The target was a phage tail protein from Pseudomonadota.

Target sequence: MAAYVTRQGDVLDVVALKHYGRVSSSIVTAILEANYDLSEHGPILPGGLAIDLPDMTLPSSVQNGVSLWD

Starting binder: SEEEDRELFELMKRSIDRALDLVYDLFADSDDEAAEETAETIGNLKLQHVEWLIRKLKKSPNIESLIEAAEELYEEIKERYEEFLEKRRRR

Predicted structure:
């Protein structure tokens, strides 16, 4: 289980892309289920919001160190 | 207020531009399935975000021009996303 503290203007899909290396509807759904209050902030997130990023078993095709981090 | 709604529109537009730029950077020369799934998911989310903005603006009595701008932004996202996918499917 990982946590992320938002910066002003963060958008969930970009946060997910940086953390998981990809985005899919199942990834977005898992995040929303772990953080059911996110919809109250609208699509653009305020700074200082704590988001739980659930551990997901990604498809094996992405396990080979594709790095989108920075 | 009208000022707050204008700020929200500008933040939304910047968010969309940033997300689409990231999709282009990730997938300029890639055809893998994760790249296409990411592009489709981001495109659909941005359309949902603009729909949310339009609904919010329609509850405001003084922002007809912002509603029109948001509706134009929605169509622009559809066109850019569909053109992106079409180019990749052709080559």
């Amino acid at each position: 289980m990982a946590a992320y503290v938002t910066r002003q203007g963060d958008v969930l899909d970009v946060v997910a892309l940086k953390h998981y290396g990809r985005v899919s509807s199942s990834i977005v759904t898992a995040i929303l289920e772990a953080n059911y209050d996110l919809s109250e902030h609208g699509p653009i997130l305020p700074g200082g919001l704590a988001i739980d990023l659930p551990d997901m078993t990604l498809p094996s095709s992405v396990q080979n160190g594709v790095s989108l981090w920075d | 207020s009208e000022e707050e709604d204008r700020e929200l529109f500008e933040l939304m537009k910047r968010s969309i531009d940033r997300a689409l730029d990231l999709v282009y950077d990730l997938f300029a020369d890639s055809d893998d399935e994760a790249a296409e799934e990411t592009a489709e998911t981001i495109g659909n989310l941005k359309l949902q975000h603009v729909e949310w903005l339009i609904r919010k603006l329609k509850k405001s009595p003084n922002i007809e021009s912002l509603i029109e701008a948001a509706e134009e932004l929605y169509e622009e996202i559809k066109e850019r996303y569909e053109e992106f996918l079409e180019k990749r499917r052709r080559r």

All structures and effects on binding were computed with a model, and none was measured.

## Mutant 1: L8E/E37L

In the starting binder, the first parent, Leu8 of helix 1 grazed target Ile44, while Glu37 of helix 2 formed a salt bridge with target Arg22 and lay against Ser24. The L8E/E37L mutant looked like a long step backward in predicted binding. It had no reliable pose, so its contacts could not be read. Loss of the acid facing Arg22 was a plausible cause, though L8E may have contributed.

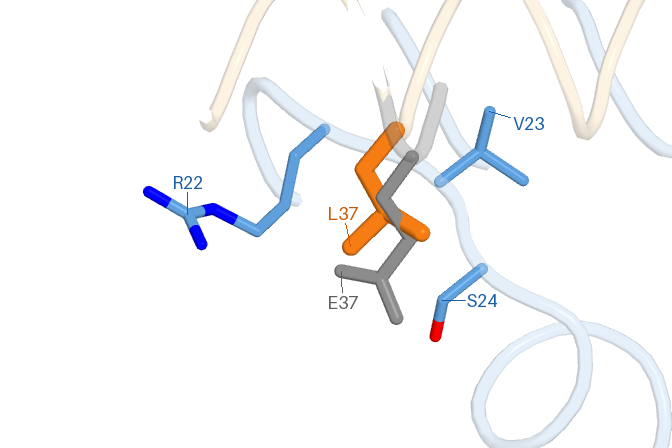
E37L near target Arg22, Val23 and Ser24, with the old side chain gray, the new one orange and target residues blue. Only one of the repeated predictions is pictured each time, with dashes for its possible hydrogen bonds; the discussion ignores those that don't recur across predictions.

## Mutant 2: L26Y/T41L/K46Y

Binder Leu26 rested on target Leu17, Thr41 on target Val23 and Ser24, and Lys46 paired with target Asp13. The L26Y/T41L/K46Y variant was predicted to leave the binder much less able to bind. The model could not place it with confidence. All three substitutions added bulk at existing contacts, and any of them might have crowded the interface.

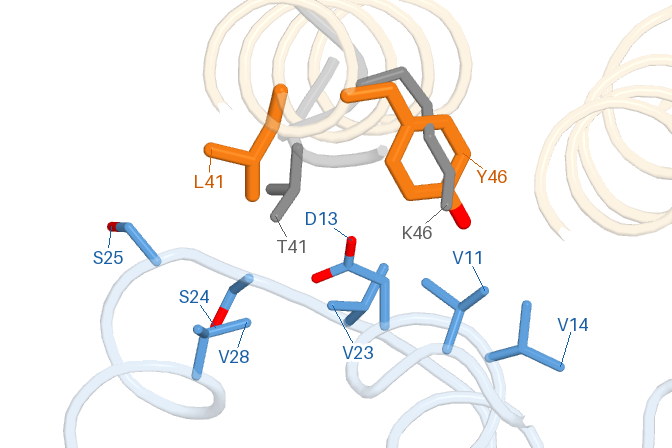
T41L and K46Y among target residues including Asp13, Val23 and Ser24.

## Mutant 3: R18K/W52M

Binder Arg18 only brushed target Asp10, whereas Trp52 lay against target Pro43. Applied to the parent, R18K/W52M yielded what was modelled as a looser binder. No dependable complex emerged. Aromatic rings stack well on proline, so removal of the indole was a reasonable suspect, although its effect was not isolated.

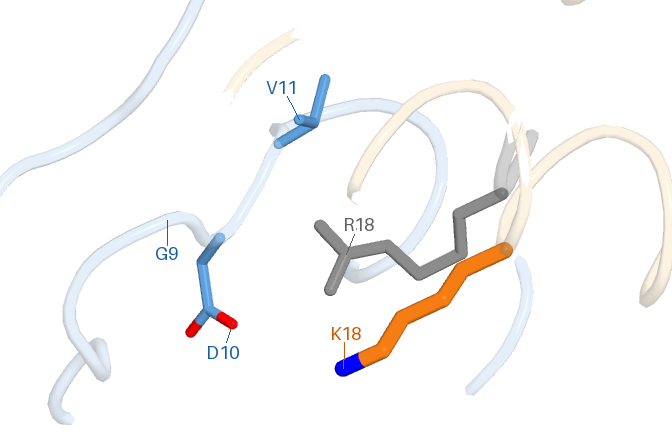
R18K beside target Gly9, Asp10 and Val11.

## Mutant 4: S15P/L22F/A34V

In helix 1, Ser15 lightly touched target Val11 and Ile44, and Leu22 just reached target Val14. Ala34 of helix 2 had no steady partner. Under S15P/L22F/A34V, predicted affinity went down, and the binding geometry became uncertain. Proline lacks the backbone amide hydrogen on which a helix relies and may have distorted helix 1; the larger Phe22 may also have fitted poorly.

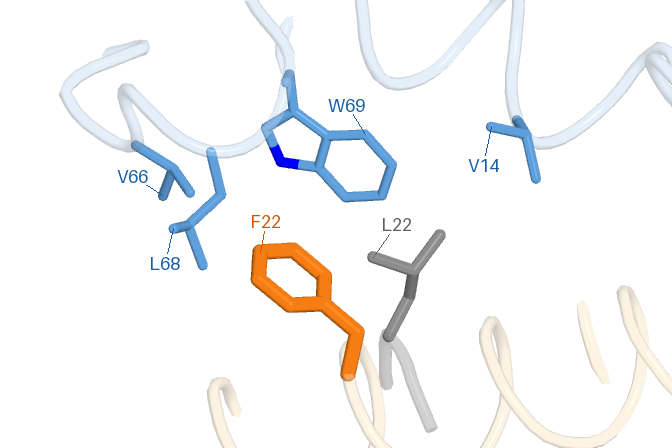
L22F with target Val14, Val66, Leu68 and Trp69.

## Mutant 5: L11R/K46R/I67V

Binder Leu11 leaned on target Ile44, Lys46 bridged to target Asp13, and Ile67 of helix 3 made no lasting target contact. In the prediction, L11R/K46R/I67V looked like neither a gain nor a loss, and the parent was retained. Arg46 preserved the salt bridge, while Arg11 only skimmed target Gln8 and Ile44. Leucine thus seemed dispensable at position 11, unless another substitution made up for it.

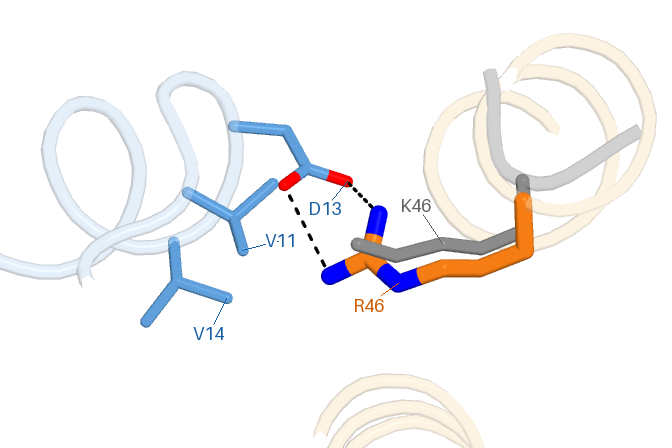
K46R beside target Val11, Asp13 and Val14.

## Mutant 6: A34S/T41N

Both substitutions fell in helix 2, where Ala34 had no regular partner and Thr41 sat against target Val23 and Ser24. The A34S/T41N variant was expected to be less able to bind. It gave no trustworthy pose. T41N was the likelier cause because it altered an existing contact: asparagine is polar, like threonine, but lacks its methyl group and β-branched shape.

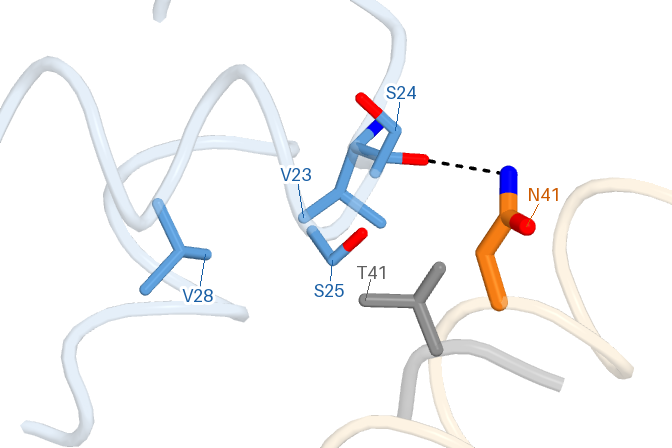
T41N with target Val23, Ser24, Ser25 and Val28.

## Mutant 7: L8W/R18Q/T41L

Binder Leu8 and Arg18 made glancing contact with target Ile44 and Asp10, respectively, and Thr41 met target Val23 and Ser24. Introducing L8W/R18Q/T41L yielded a far looser binder in the model. Its placement was unresolved. It shared T41L with mutant 2, which suggested, without proving, that leucine fitted this site badly.

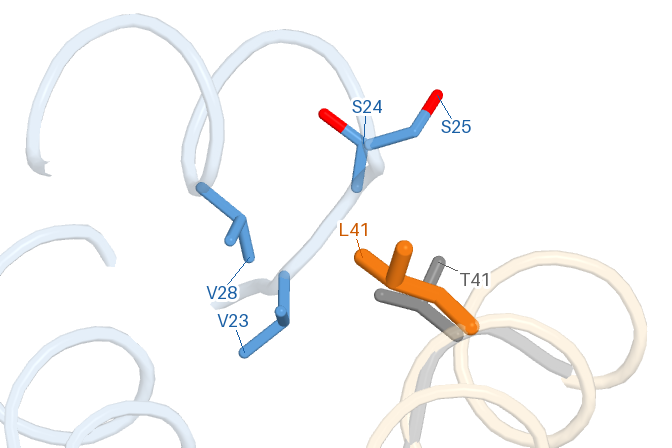
T41L, laid onto the earlier design's pose, with target Val23, Ser24, Ser25 and Val28.

## Mutant 8: M12V/S15M/T41L

Binder Met12 lay on target Ile44, Ser15 grazed target Val11 and Ile44, and Thr41 adjoined target Val23 and Ser24. Under M12V/S15M/T41L, computed affinity fell sharply, and no convincing complex was found. Leu41 had now accompanied a large loss with three different sets of substitutions. Together with the asparagine result, this pointed to a preference for compact threonine, although shortening Met12 could also have been costly.

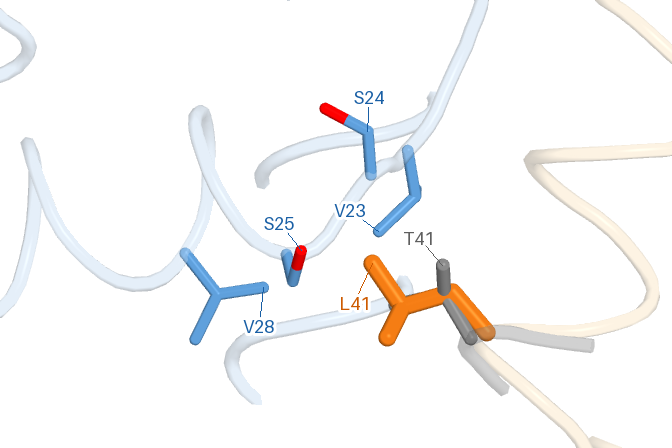
T41L, superimposed on the earlier design's pose, near target Val23, Ser24, Ser25 and Val28.

## Mutant 9: E37D/K46E

Binder Glu37 and Lys46 formed salt bridges with target Arg22 and Asp13, respectively. The E37D/K46E mutant looked level with the parent in predicted binding and was not adopted. The shorter Asp37 merely brushed target Val23 and Ser24, Glu46 put a like charge near Asp13, and binder Leu26 left target Leu17. However, binder Asp32 took up a salt bridge with Arg22, perhaps offsetting these changes. The ion pair at position 46 was apparently not essential.

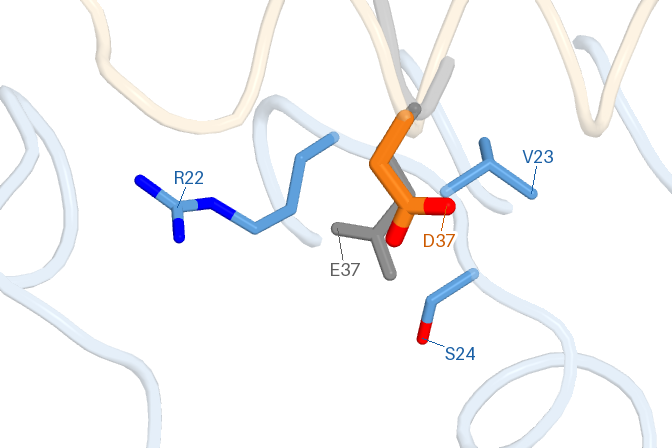
E37D beside target Arg22, Val23 and Ser24.

## Mutant 10: M12E/L22V/K46A

Binder Met12 contacted target Ile44, Leu22 lightly touched target Val14, and Lys46 paired with target Asp13. The M12E/L22V/K46A variant was predicted to be far less able to bind. It could not be positioned reliably. Since even charge reversal at position 46 had been tolerated in mutant 9, suspicion fell more on helix 1, particularly on placing a carboxylate beside the nonpolar Ile44.

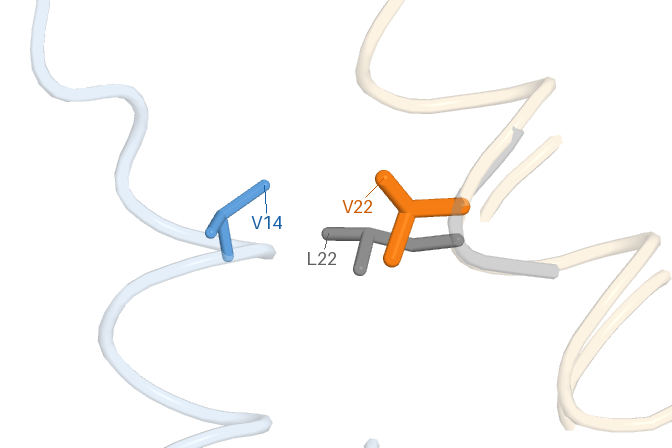
L22V, laid onto the earlier design's pose, with target Val14.

## Mutant 11: L11Q/A34D

Binder Leu11 rested on target Ile44, and Ala34 had no persistent contact. Applied to the parent, L11Q/A34D yielded a much tighter predicted binder, which became the new parent. Gln11 still lay against Ile44, while Asp34 both pressed against target Arg22 and formed a salt bridge with it. An added acid one helical turn from binder Glu37 was the likeliest source of the gain, though neither substitution was tested alone.

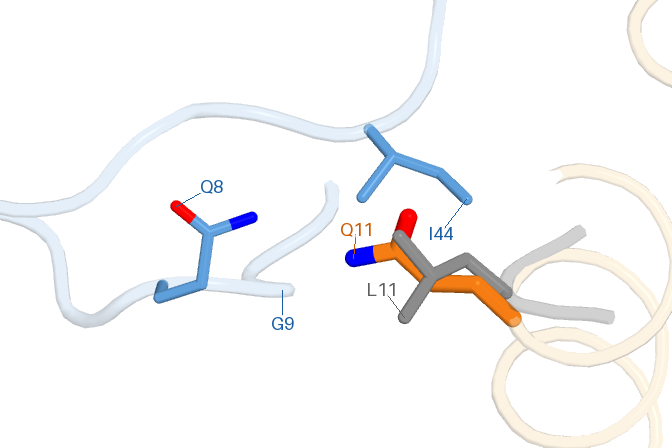
L11Q with target Gln8, Gly9 and Ile44.

## Mutant 12: S15F/I42M

In the new parent, Ser15 skimmed target Gly9 and Val11, and Ile42 sat on target Asp13 and Val23. Under S15F/I42M, modelled affinity declined. Yet Phe15 lay against target Gly9 and Ile44, and Met42 added target Val14 and Leu17 to the existing partners. The contacts did not explain the loss; strain from the large ring or the cost of ordering a flexible methionine remained possibilities.

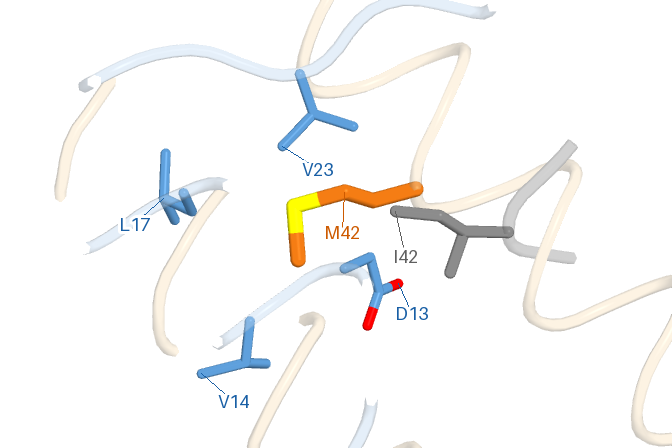
I42M with target Asp13, Val14, Leu17 and Val23.

## Mutant 13: T38D/L45F

In helix 2, Thr38 touched target Arg22 and Val23 and hydrogen-bonded to the latter's backbone, while Leu45 lay on target Asp13. The T38D/L45F mutant looked like an improvement in predicted binding and became the parent. Asp38 kept both neighbours but exchanged the hydrogen bond for a salt bridge with Arg22. Phe45 retained Asp13 and extended to target Ser25 and Val28.

Elsewhere, binder Ile42 gained target Leu17 and His49 gained target Val11, while binder Gln11, Met12 and Leu22 lost their packing against target Ile44, Pro43 and Leu17, respectively. Better charge pairing, the ring's broader surface, or both may have outweighed these losses along helix 1.

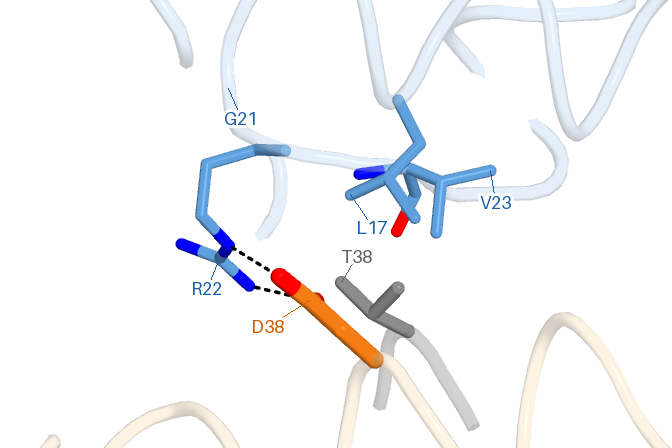
T38D with target Leu17, Gly21, Arg22 and Val23.

## Mutant 14: K59R/S65D

Neither Lys59 of binder helix 2 nor Ser65 of helix 3 touched the target consistently. The K59R/S65D variant was computed to be less able to bind. The new residues also lacked steady partners, so contacts offered no explanation. An indirect effect on the binder's fold or overall charge was conceivable.

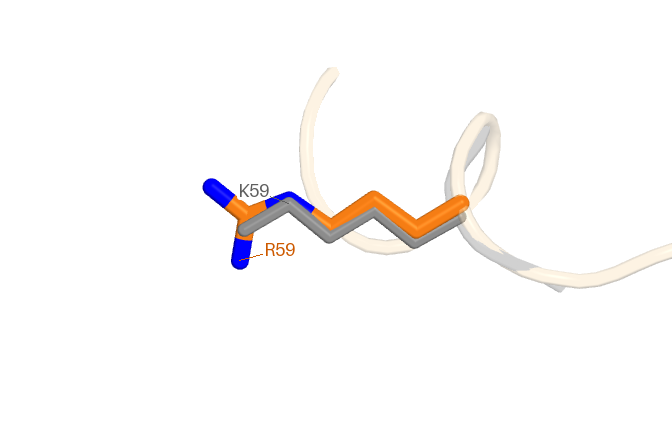
K59R, with no target residue close enough to be drawn.

## Mutant 15: E33P/K46R/K59R

Binder Glu33, in the loop before helix 2, and Lys59 had no stable target contacts, whereas Lys46 paired with target Asp13. Introducing E33P/K46R/K59R yielded a tighter binder in the model, and all three substitutions were carried forward. Arg46 kept the salt bridge, and Pro33 and Arg59 found no steady partners. Binder Gln11 and Ser15 settled onto target Ile44, while Ile42 lost target Leu17.

K46R and K59R had each appeared before without a gain, albeit with other substitutions. Stiffening of the loop by proline was therefore an attractive but unproven explanation.

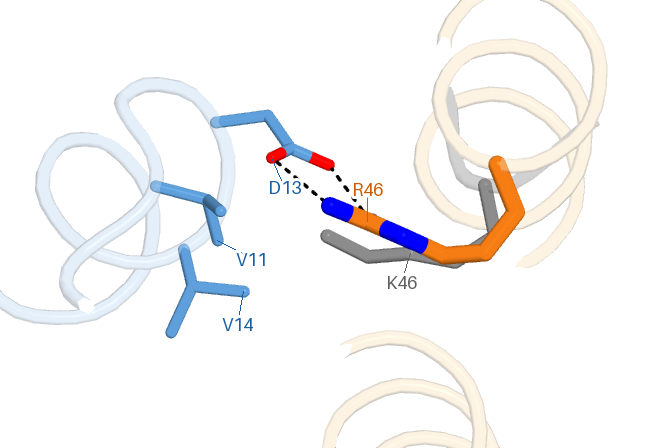
K46R near target Val11, Asp13 and Val14.

## Mutant 16: E7A/S15V

In helix 1, Glu7 had no regular partner, and Ser15 now rested on target Ile44. Under E7A/S15V, predicted affinity dropped, and the parent was kept. Val15 maintained the Ile44 contact, and the binder's own Val23 and Ile42 reached target Leu17, but Trp52 lost target Gly42. The cause was unclear, although a residue larger than serine may have shifted the way the helices were seated.

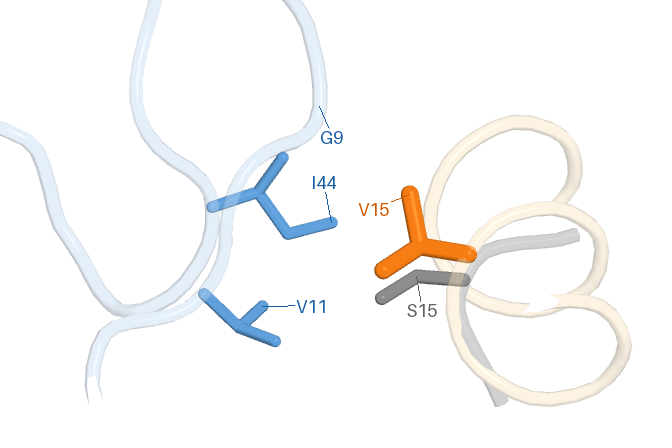
S15V with target Gly9, Val11 and Ile44.

## The resulting design

The best design was mutant 15, which carried L11Q/E33P/A34D/T38D/L45F/K46R/K59R relative to the starting binder and was predicted to bind far better.

Final sequence: SEEEDRELFEQMKRSIDRALDLVYDLFADSDDPDAEEDAETIGNFRLQHVEWLIRKLKRSPNIESLIEAAEELYEEIKERYEEFLEKRRRR

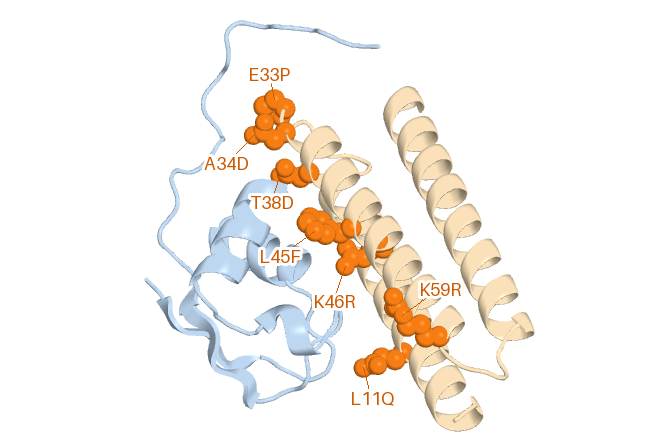
The whole final complex, with the target pale blue, the binder pale orange and the side chains that differ from the start as orange spheres.

The predictions favored an interface carried mainly by helix 2, with acids at binder positions 34, 37 and 38 gathered around target Arg22. Further along, they favored compact Thr41 against target Val23 and Ser24, nonpolar Ile42 against target Asp13 and Val23, and aromatic Phe45 reaching target Ser25 and Val28. A basic residue at 46 complemented target Asp13, though it seemed replaceable. The rings of binder His49 and Trp52 covered target Pro43.

On helix 1, the favored arrangement placed nonpolar Met12 and small Ser15 against target Ile44, with polar glutamine accepted at position 11. Binder Leu22 and Phe27 supplied hydrophobic partners for target Val14 and Leu17, and proline was accommodated in the following loop.

The predictions disfavored mutants that put leucine or asparagine at 41, removed the acid at 37, replaced Met12 or Trp52, or put proline or a larger side chain at 15. Because every mutant combined substitutions, each of these preferences remained an inference. Extra contact alone did not ensure better predicted binding, and the largest gain came with a complementary charge added where the binder had previously made no steady contact.